# Nanobody mutations against an acyl carrier protein

The target was an acyl carrier protein from Xanthomonadaceae.

Target sequence: MDKEQVLAKLKEMLHERFSIDMSQLRGDTRRADIGIDSILMVDLMLDIETELDFTFDMMDMPSNPSLDEVSELILRNLNKSAT

Starting nanobody, numbered sequentially: DVQLVESGGGSVQAGGSLRLSCAASGKTFNIRVMGWFRQAPGKEREGVAAGSTSRPITYYADSVKGRFTVSLDNAENTVYLQMNSLKPEDTALYYCAARVIPPGSTTSAGATTYWGQGTQVTVSS

Predicted complex (target, then binder):
């Protein structure tokens, strides 16, 4: 998967699982802007592991990440698992 | 239904340590995430730390990284917050929270958040 595909999937999950309007979901949207608090962020990361069938082993991102930053973290973990 | 009971709050001097505990009871089999929030007077509630019951996934606010550690004991349905190097700015009412997913679910679809009543932490200079 490339970054754009990962971002698109992340937006779909946020819309479906957290009832966030697609119009609010851009690459520069940050978690706090859409009401994703700390426990919801962990919940989201678990959903991502299930949906994309991988495990996070790199968790290097800020506490209030943008969707671009989350997508980049996902992509780094997916590329590591693919090797 | 899930009930959450916090303990371990109190008053300490700056630089001190406290350990908070939160025990969950009730229908605890579907607890997916547990965590800690805090609210100081006149401020919005903020997430402090959270962890998964099944995966080694944790989250920390930038202001507490390196000082606070969240850990979960799945056998006891208990989450802990070890707070070291406490500062006056850490003074707040600390709440436990749990995310519970529907029976048989593998995702957050239909999840509900339960809250404890809070435990006060006061750090004096």
């Amino acid at each position: 998967m490339d970054k754009e595909q990962v971002l698109a999937k992340l937006k779909e999950m946020l819309h479906e699982r957290f009832s966030i309007d697609m119009s609010q979901l851009r690459g520069d949207t940050r978690r706090a802007d859409i009401g994703i608090d700390s426990i919801l962020m962990v919940d989201l990361m678990l959903d991502i592991e299930t949906e994309l069938d991988f495990t996070f082993d790199m968790m290097d991102m800020p506490s209030n990440p943008s969707l671009d930053e989350v997508s980049e973290l996902i992509l780094r973990n997916l590329n590591k698992s693919a090797t | 239904d899930v009930q959450l009971v916090e303990s371990g709050g109190g008053s300490v001097q700056a630089g001190g340590s406290l350990r908070l505990s939160c025990a969950a009871s009730g229908k605890t089999f579907n607890i997916r995430v547990m965590g800690w929030f805090r609210q100081a007077p006149g401020k919005e509630r903020e997430g402090v730390a959270a962890g998964s019951t099944s995966r080694p996934i944790t989250y920390y606010a930038d202001s507490v990284k390196g000082r606070f550690t969240v850990s979960l004991d799945n056998a006891e349905n208990t989450v802990y917050l070890q707070m070291n190097s406490l500062k006056p700015e850490d003074t707040a009412l600390y709440y436990c929270a749990a995310r519970v997913i529907p029976p048989g679910s593998t995702t957050s679809a239909g999840a509900t958040t339960y809250w404890g009543q809070g435990t006060q932490v006061t750090v004096s200079s």

All structures and binding effects described here were predicted from modelled interfaces rather than measured.

## CDR1 and CDR2 along the target's helical face

Benchmarked against the starting design, the V33D, R55Y variant ranked far lower for predicted binding. It had no reliable pose, leaving only the old contacts as clues. Binder V33 had rested against target I39, V42 and D43, where aspartate would probably meet hydrophobic surface and a like charge. Tyrosine also could not reproduce R55's salt bridge to target E49.

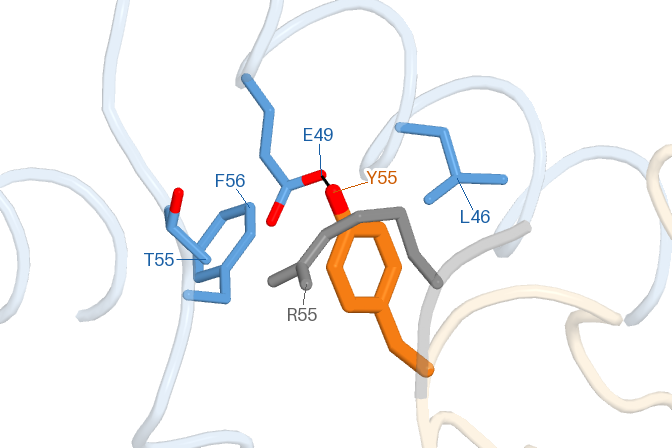
R55Y beside target L46, E49, T55 and F56, with the old side chain gray, the new one orange and target residues blue. Throughout, dashed lines are the polar contacts of just the one model drawn; the discussion ignores those that don't recur across predictions.

Y59F with A111G strengthened predicted binding, and the variant became the working design. Losing the hydroxyl at CDR2 position 59 traded a hydrogen bond to target R31 for packing, while the ring stayed against target S38 and S63. In CDR3, A111 had only grazed target D43, and glycine made no lasting contact. Binder I57 also reached target M59, so better packing may have contributed.

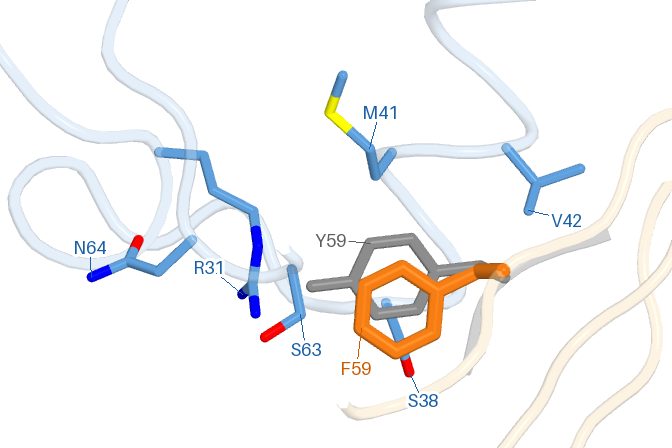
Y59F among target R31, S38, M41, V42, S63 and N64.

The R32A, I57L, S108R variant was predicted to bind worse than the working design. In CDR1, alanine gave up R32's salt bridges to target D43 and D47. Binder L57 gained target F56 but lost V42 and M59. In CDR3, R108 formed salt bridges to those same aspartates, evidently without offsetting the variant's losses.

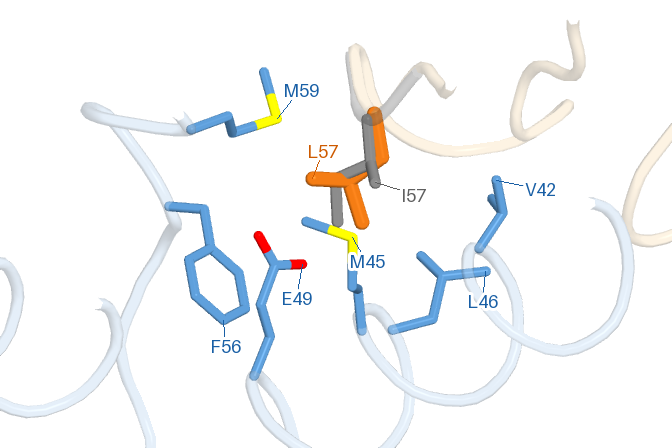
I57L with target V42, M45, L46, E49, F56 and M59.

With the working design as the baseline, R32I, G35Q and S52F sharply lowered predicted affinity. No dependable pose emerged. Besides removing R32's charge, the mutations enlarged two small binder residues, G35 near target I39 and S52 against target L46, which may have crowded the interface.

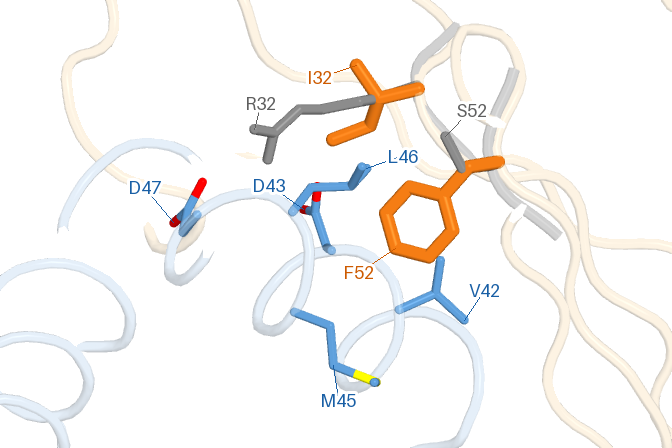
R32I and S52F, laid onto the earlier design's pose, near target V42, D43, M45, L46 and D47.

R32S with I57P weakened computed affinity. Binder S32 hydrogen-bonded to target D43 but could form no salt bridges. Binder P57 touched target L46, F56 and M59 while losing V42, M45 and E49, suggesting that proline covered this largely hydrophobic patch less well.

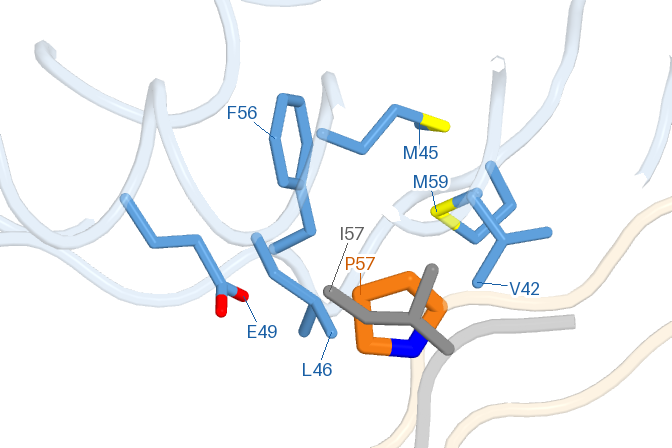
I57P beside target V42, M45, L46, E49, F56 and M59.

## CDR3 and the surface around target D43

G35W and S108V strongly disfavored binding in the model, which could not place the variant with confidence. Tryptophan probably needed more room than binder position 35 offered near target I39. Valine replaced a serine hydroxyl that had hydrogen-bonded to target D47 with a branched, nonpolar group.

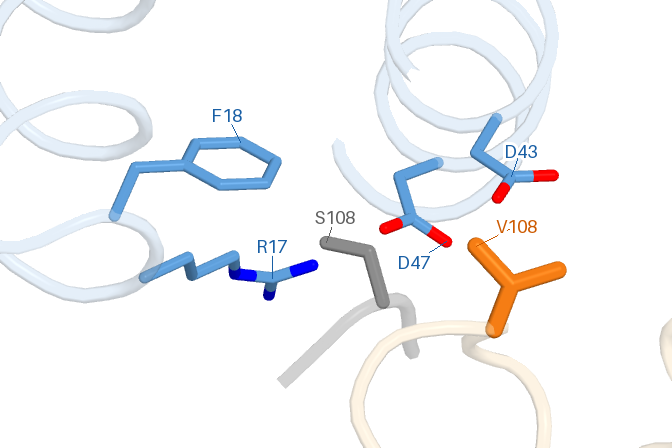
S108V near target R17, F18, D43 and D47.

Compared with the working design, the S52A, S108A variant ranked higher for predicted binding and was carried forward. Binder A52 still lay against target L46, a natural partner for a methyl group. Binder A108 kept its backbone hydrogen bond to target D47 and its packing against F18 and D43, while neighboring A109 gained target R17. The serine's side-chain hydrogen bond therefore appeared dispensable.

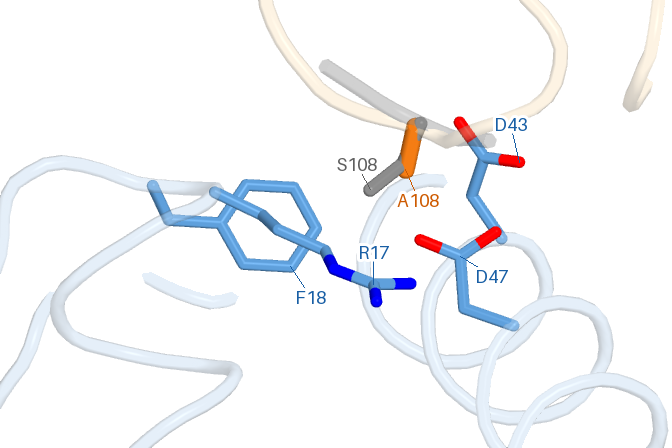
S108A with target R17, F18, D43 and D47.

V33Y with I57L greatly weakened predicted binding and left the pose uncertain. A tyrosine ring may have been too large for binder V33's place against target I39, V42 and D43. I57L had appeared in an earlier unfavorable variant too, so its share could not be separated.

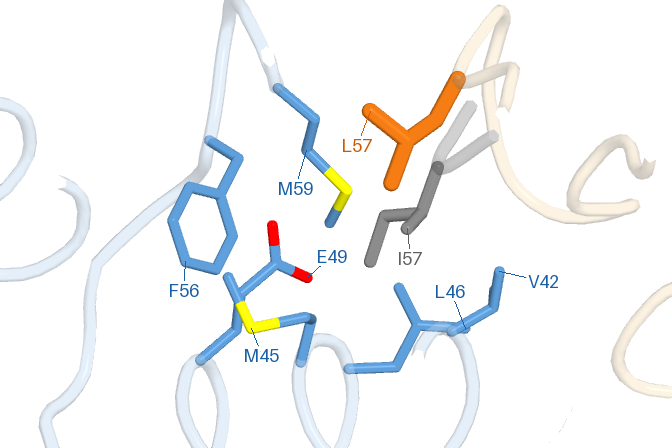
I57L among target V42, M45, L46, E49, F56 and M59.

The R32P, T113R variant was expected to bind the target less well. In CDR3, R113 gained a salt bridge to target D37 and packed against I39. Binder P32, however, only brushed target D43 and L46, having lost the arginine's hydrogen bond and salt bridges. A charge pair elsewhere apparently did not replace them.

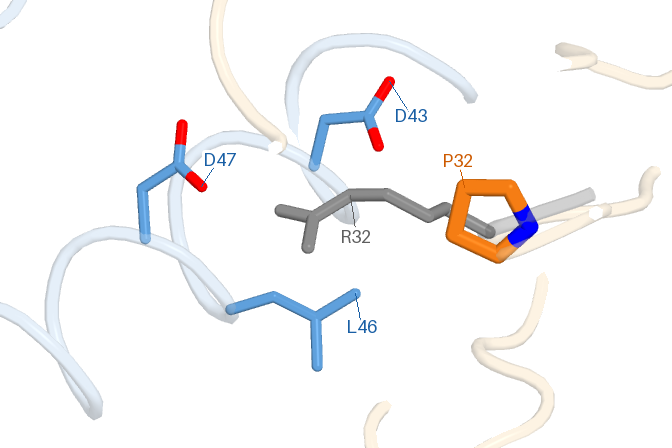
R32P beside target D43, L46 and D47.

## The loops facing target E49, R17 and F18

Relative to the working design, R55S, I101L and P102D raised predicted affinity, and all three were kept. Binder S55 replaced a salt bridge to target E49 with a hydrogen bond and stopped packing against target L46 and T55. Neither new CDR3 residue, L101 or D102, touched the target consistently. Binder I57 gained target F56 and A109 gained target F18, but other contacts disappeared, so the contacts did not clearly explain the improvement.

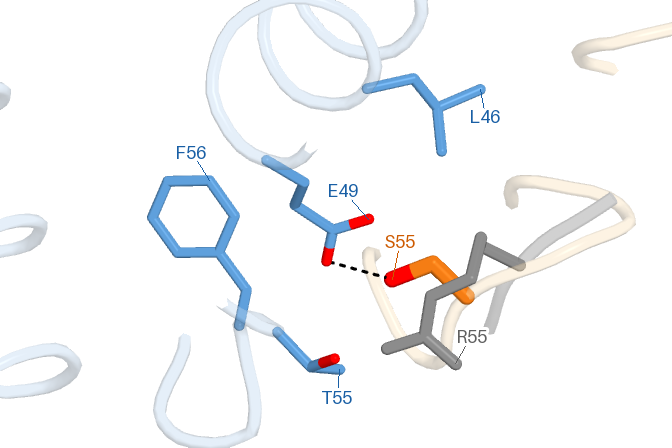
R55S with target L46, E49, T55 and F56.

The CDR3 mutations A98Y, A108E and A109E markedly weakened computed affinity. Binder E108 lost the backbone hydrogen bond to target D47, and E109 hardly touched target R17 and no longer met F18. Repulsion from target D43 and D47 was a plausible cause. Binder Y98 made no stable contact where alanine had skimmed target I39.

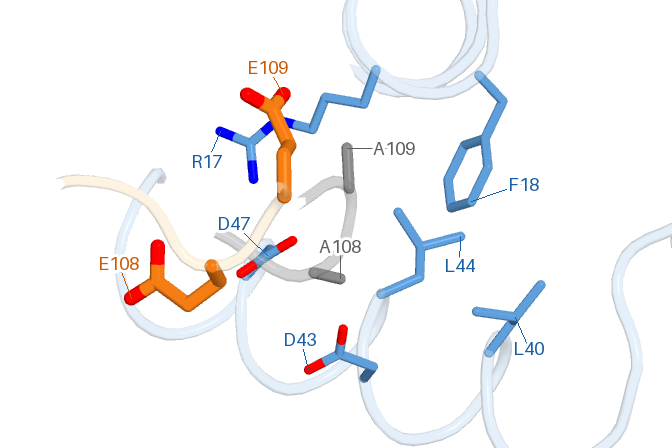
A108E and A109E near target R17, F18, L40, D43, L44 and D47.

S55I, P56D and A97Y were predicted to disfavor binding heavily. In CDR2, isoleucine could not keep the hydrogen bond to target E49, and aspartate lost proline's packing against target T55. Binder I57 also lost target E49. Y97 in CDR3 did pack against target I39, but that seemingly counted for less than the loosened CDR2 contacts.

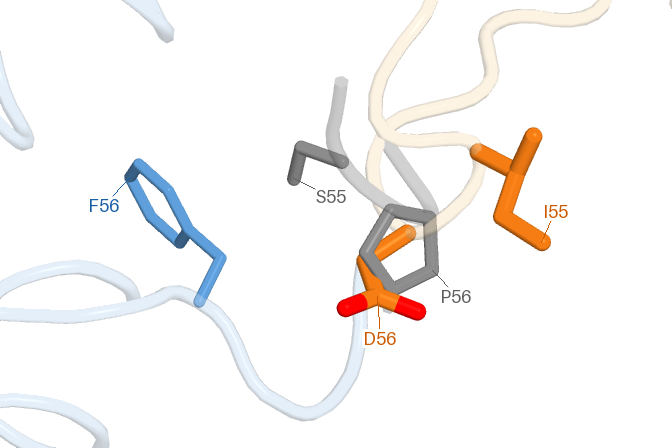
S55I and P56D near target F56, with the old binder laid onto the new pose.

## CDR2 and its neighbors across the interface

Against the working design, the R32Y, I57D, F59N variant ranked far lower for predicted binding. It produced no trustworthy pose. Beyond losing R32's salt bridges, it put an acid where binder I57 had met hydrophobic residues and target E49, probably a poor match to both. It also removed the binder ring lying against target S38 and S63.

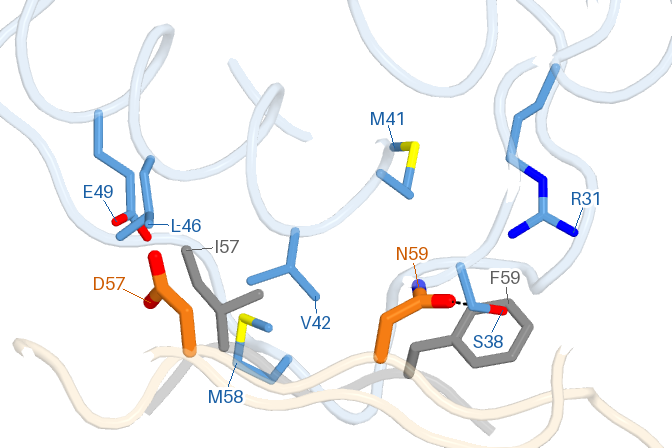
I57D and F59N with target R31, S38, M41, V42, L46, E49 and M58.

S55Y with A108H weakened predicted binding substantially. Binder Y55 exchanged the hydrogen bond to target E49 for packing against target L46, E49 and T55. Binder H108 hydrogen-bonded to target D43 and D47 and, backbone to backbone, to R17. Binder R32 lost its packing against target D43, and A109 lost target R17. These contacts did not explain so large a drop, a reminder that added contacts need not mean a better fit.

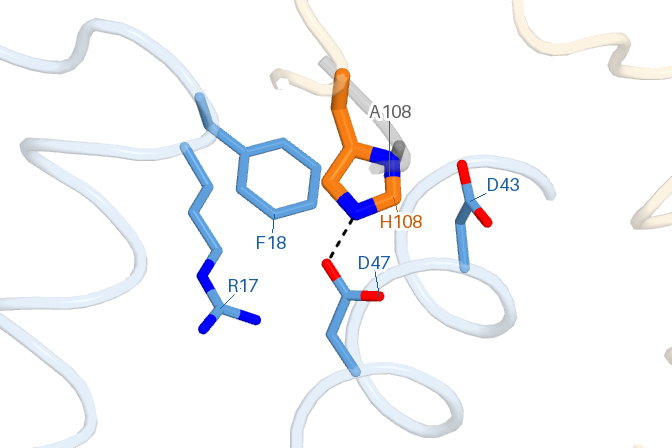
A108H near target R17, F18, D43 and D47, with the old binder laid onto the new pose.

The R32G, I57V, F59L variant was modelled as binding worse. Glycine removed the salt bridges to target D43 and D47, the shorter binder V57 no longer reached target V42 or E49, and binder L59 traded target S63 for M41. All three side chains had shrunk, and the lost reach plausibly mattered.

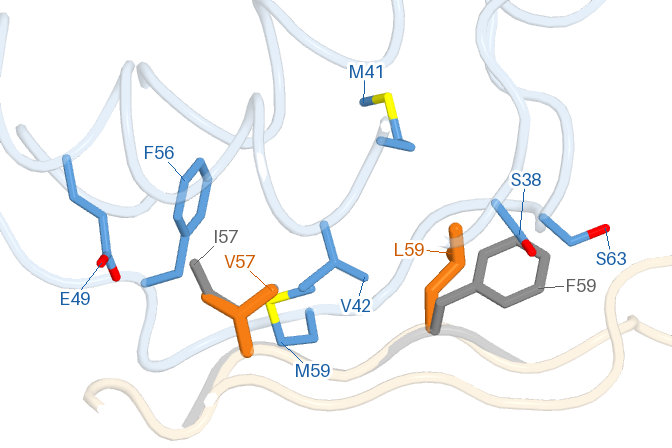
I57V and F59L among target S38, M41, V42, E49, F56, M59 and S63.

S54R with S55N kept predicted affinity at about the working design's level, and neither was adopted. Binder N55 preserved the hydrogen bond to target E49 and added packing against L46, while binder R54 found no lasting partner. Asparagine thus seemed able to stand in for serine.

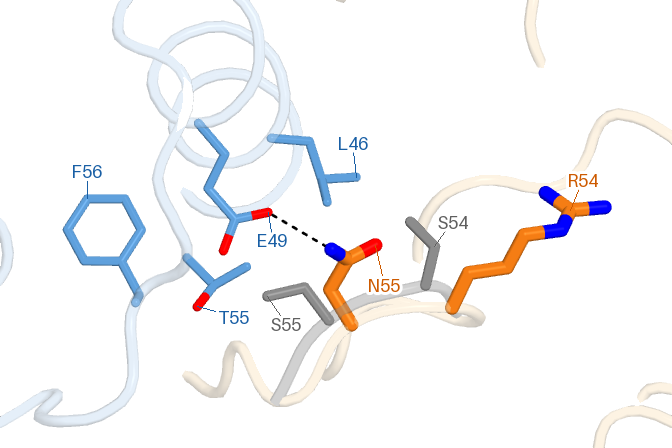
S55N and S54R beside target L46, E49, T55 and F56.

## The whole interface

The best design carried S52A, R55S, Y59F, I101L, P102D, S108A and A111G. It ranked far above the start for predicted binding, and its modelled interface was confident.

Final sequence: DVQLVESGGGSVQAGGSLRLSCAASGKTFNIRVMGWFRQAPGKEREGVAAGATSSPITFYADSVKGRFTVSLDNAENTVYLQMNSLKPEDTALYYCAARVLDPGSTTAAGGTTYWGQGTQVTVSS

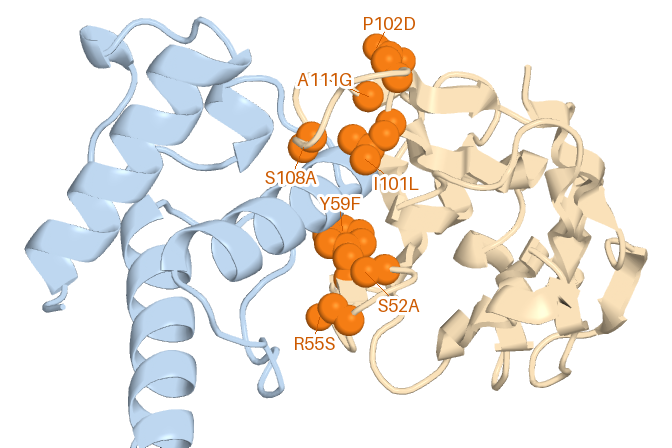
The final complex, with the target pale blue, the binder pale orange and side chains that differ from the start as orange spheres.

Because mutations always came in groups, preferences at single positions remained inferences. The predictions favored positive charge facing the target's acidic helix, with binder R32 pairing with D43 and D47, and binder R99 with D43. Every variant that replaced R32 fared worse.

They also favored hydrophobic side chains fitted to the neighboring surface: binder V33 and F37 at target I39, A52 at target L46, and I57 across target V42, M45, L46, F56 and M59. Binder F59 and framework D62 held target S63. At the edges, they favored a compact hydrogen-bonding residue at binder position 55 for target E49, and alanines at 108 and 109 against target D43, D47, R17 and F18.

The changes to avoid, by these predictions, were losing R32 or I57, adding bulk at binder positions 33, 35, 52 or 108, putting tyrosine or isoleucine at 55, and introducing acids at 33, 56, 57, 108 or 109.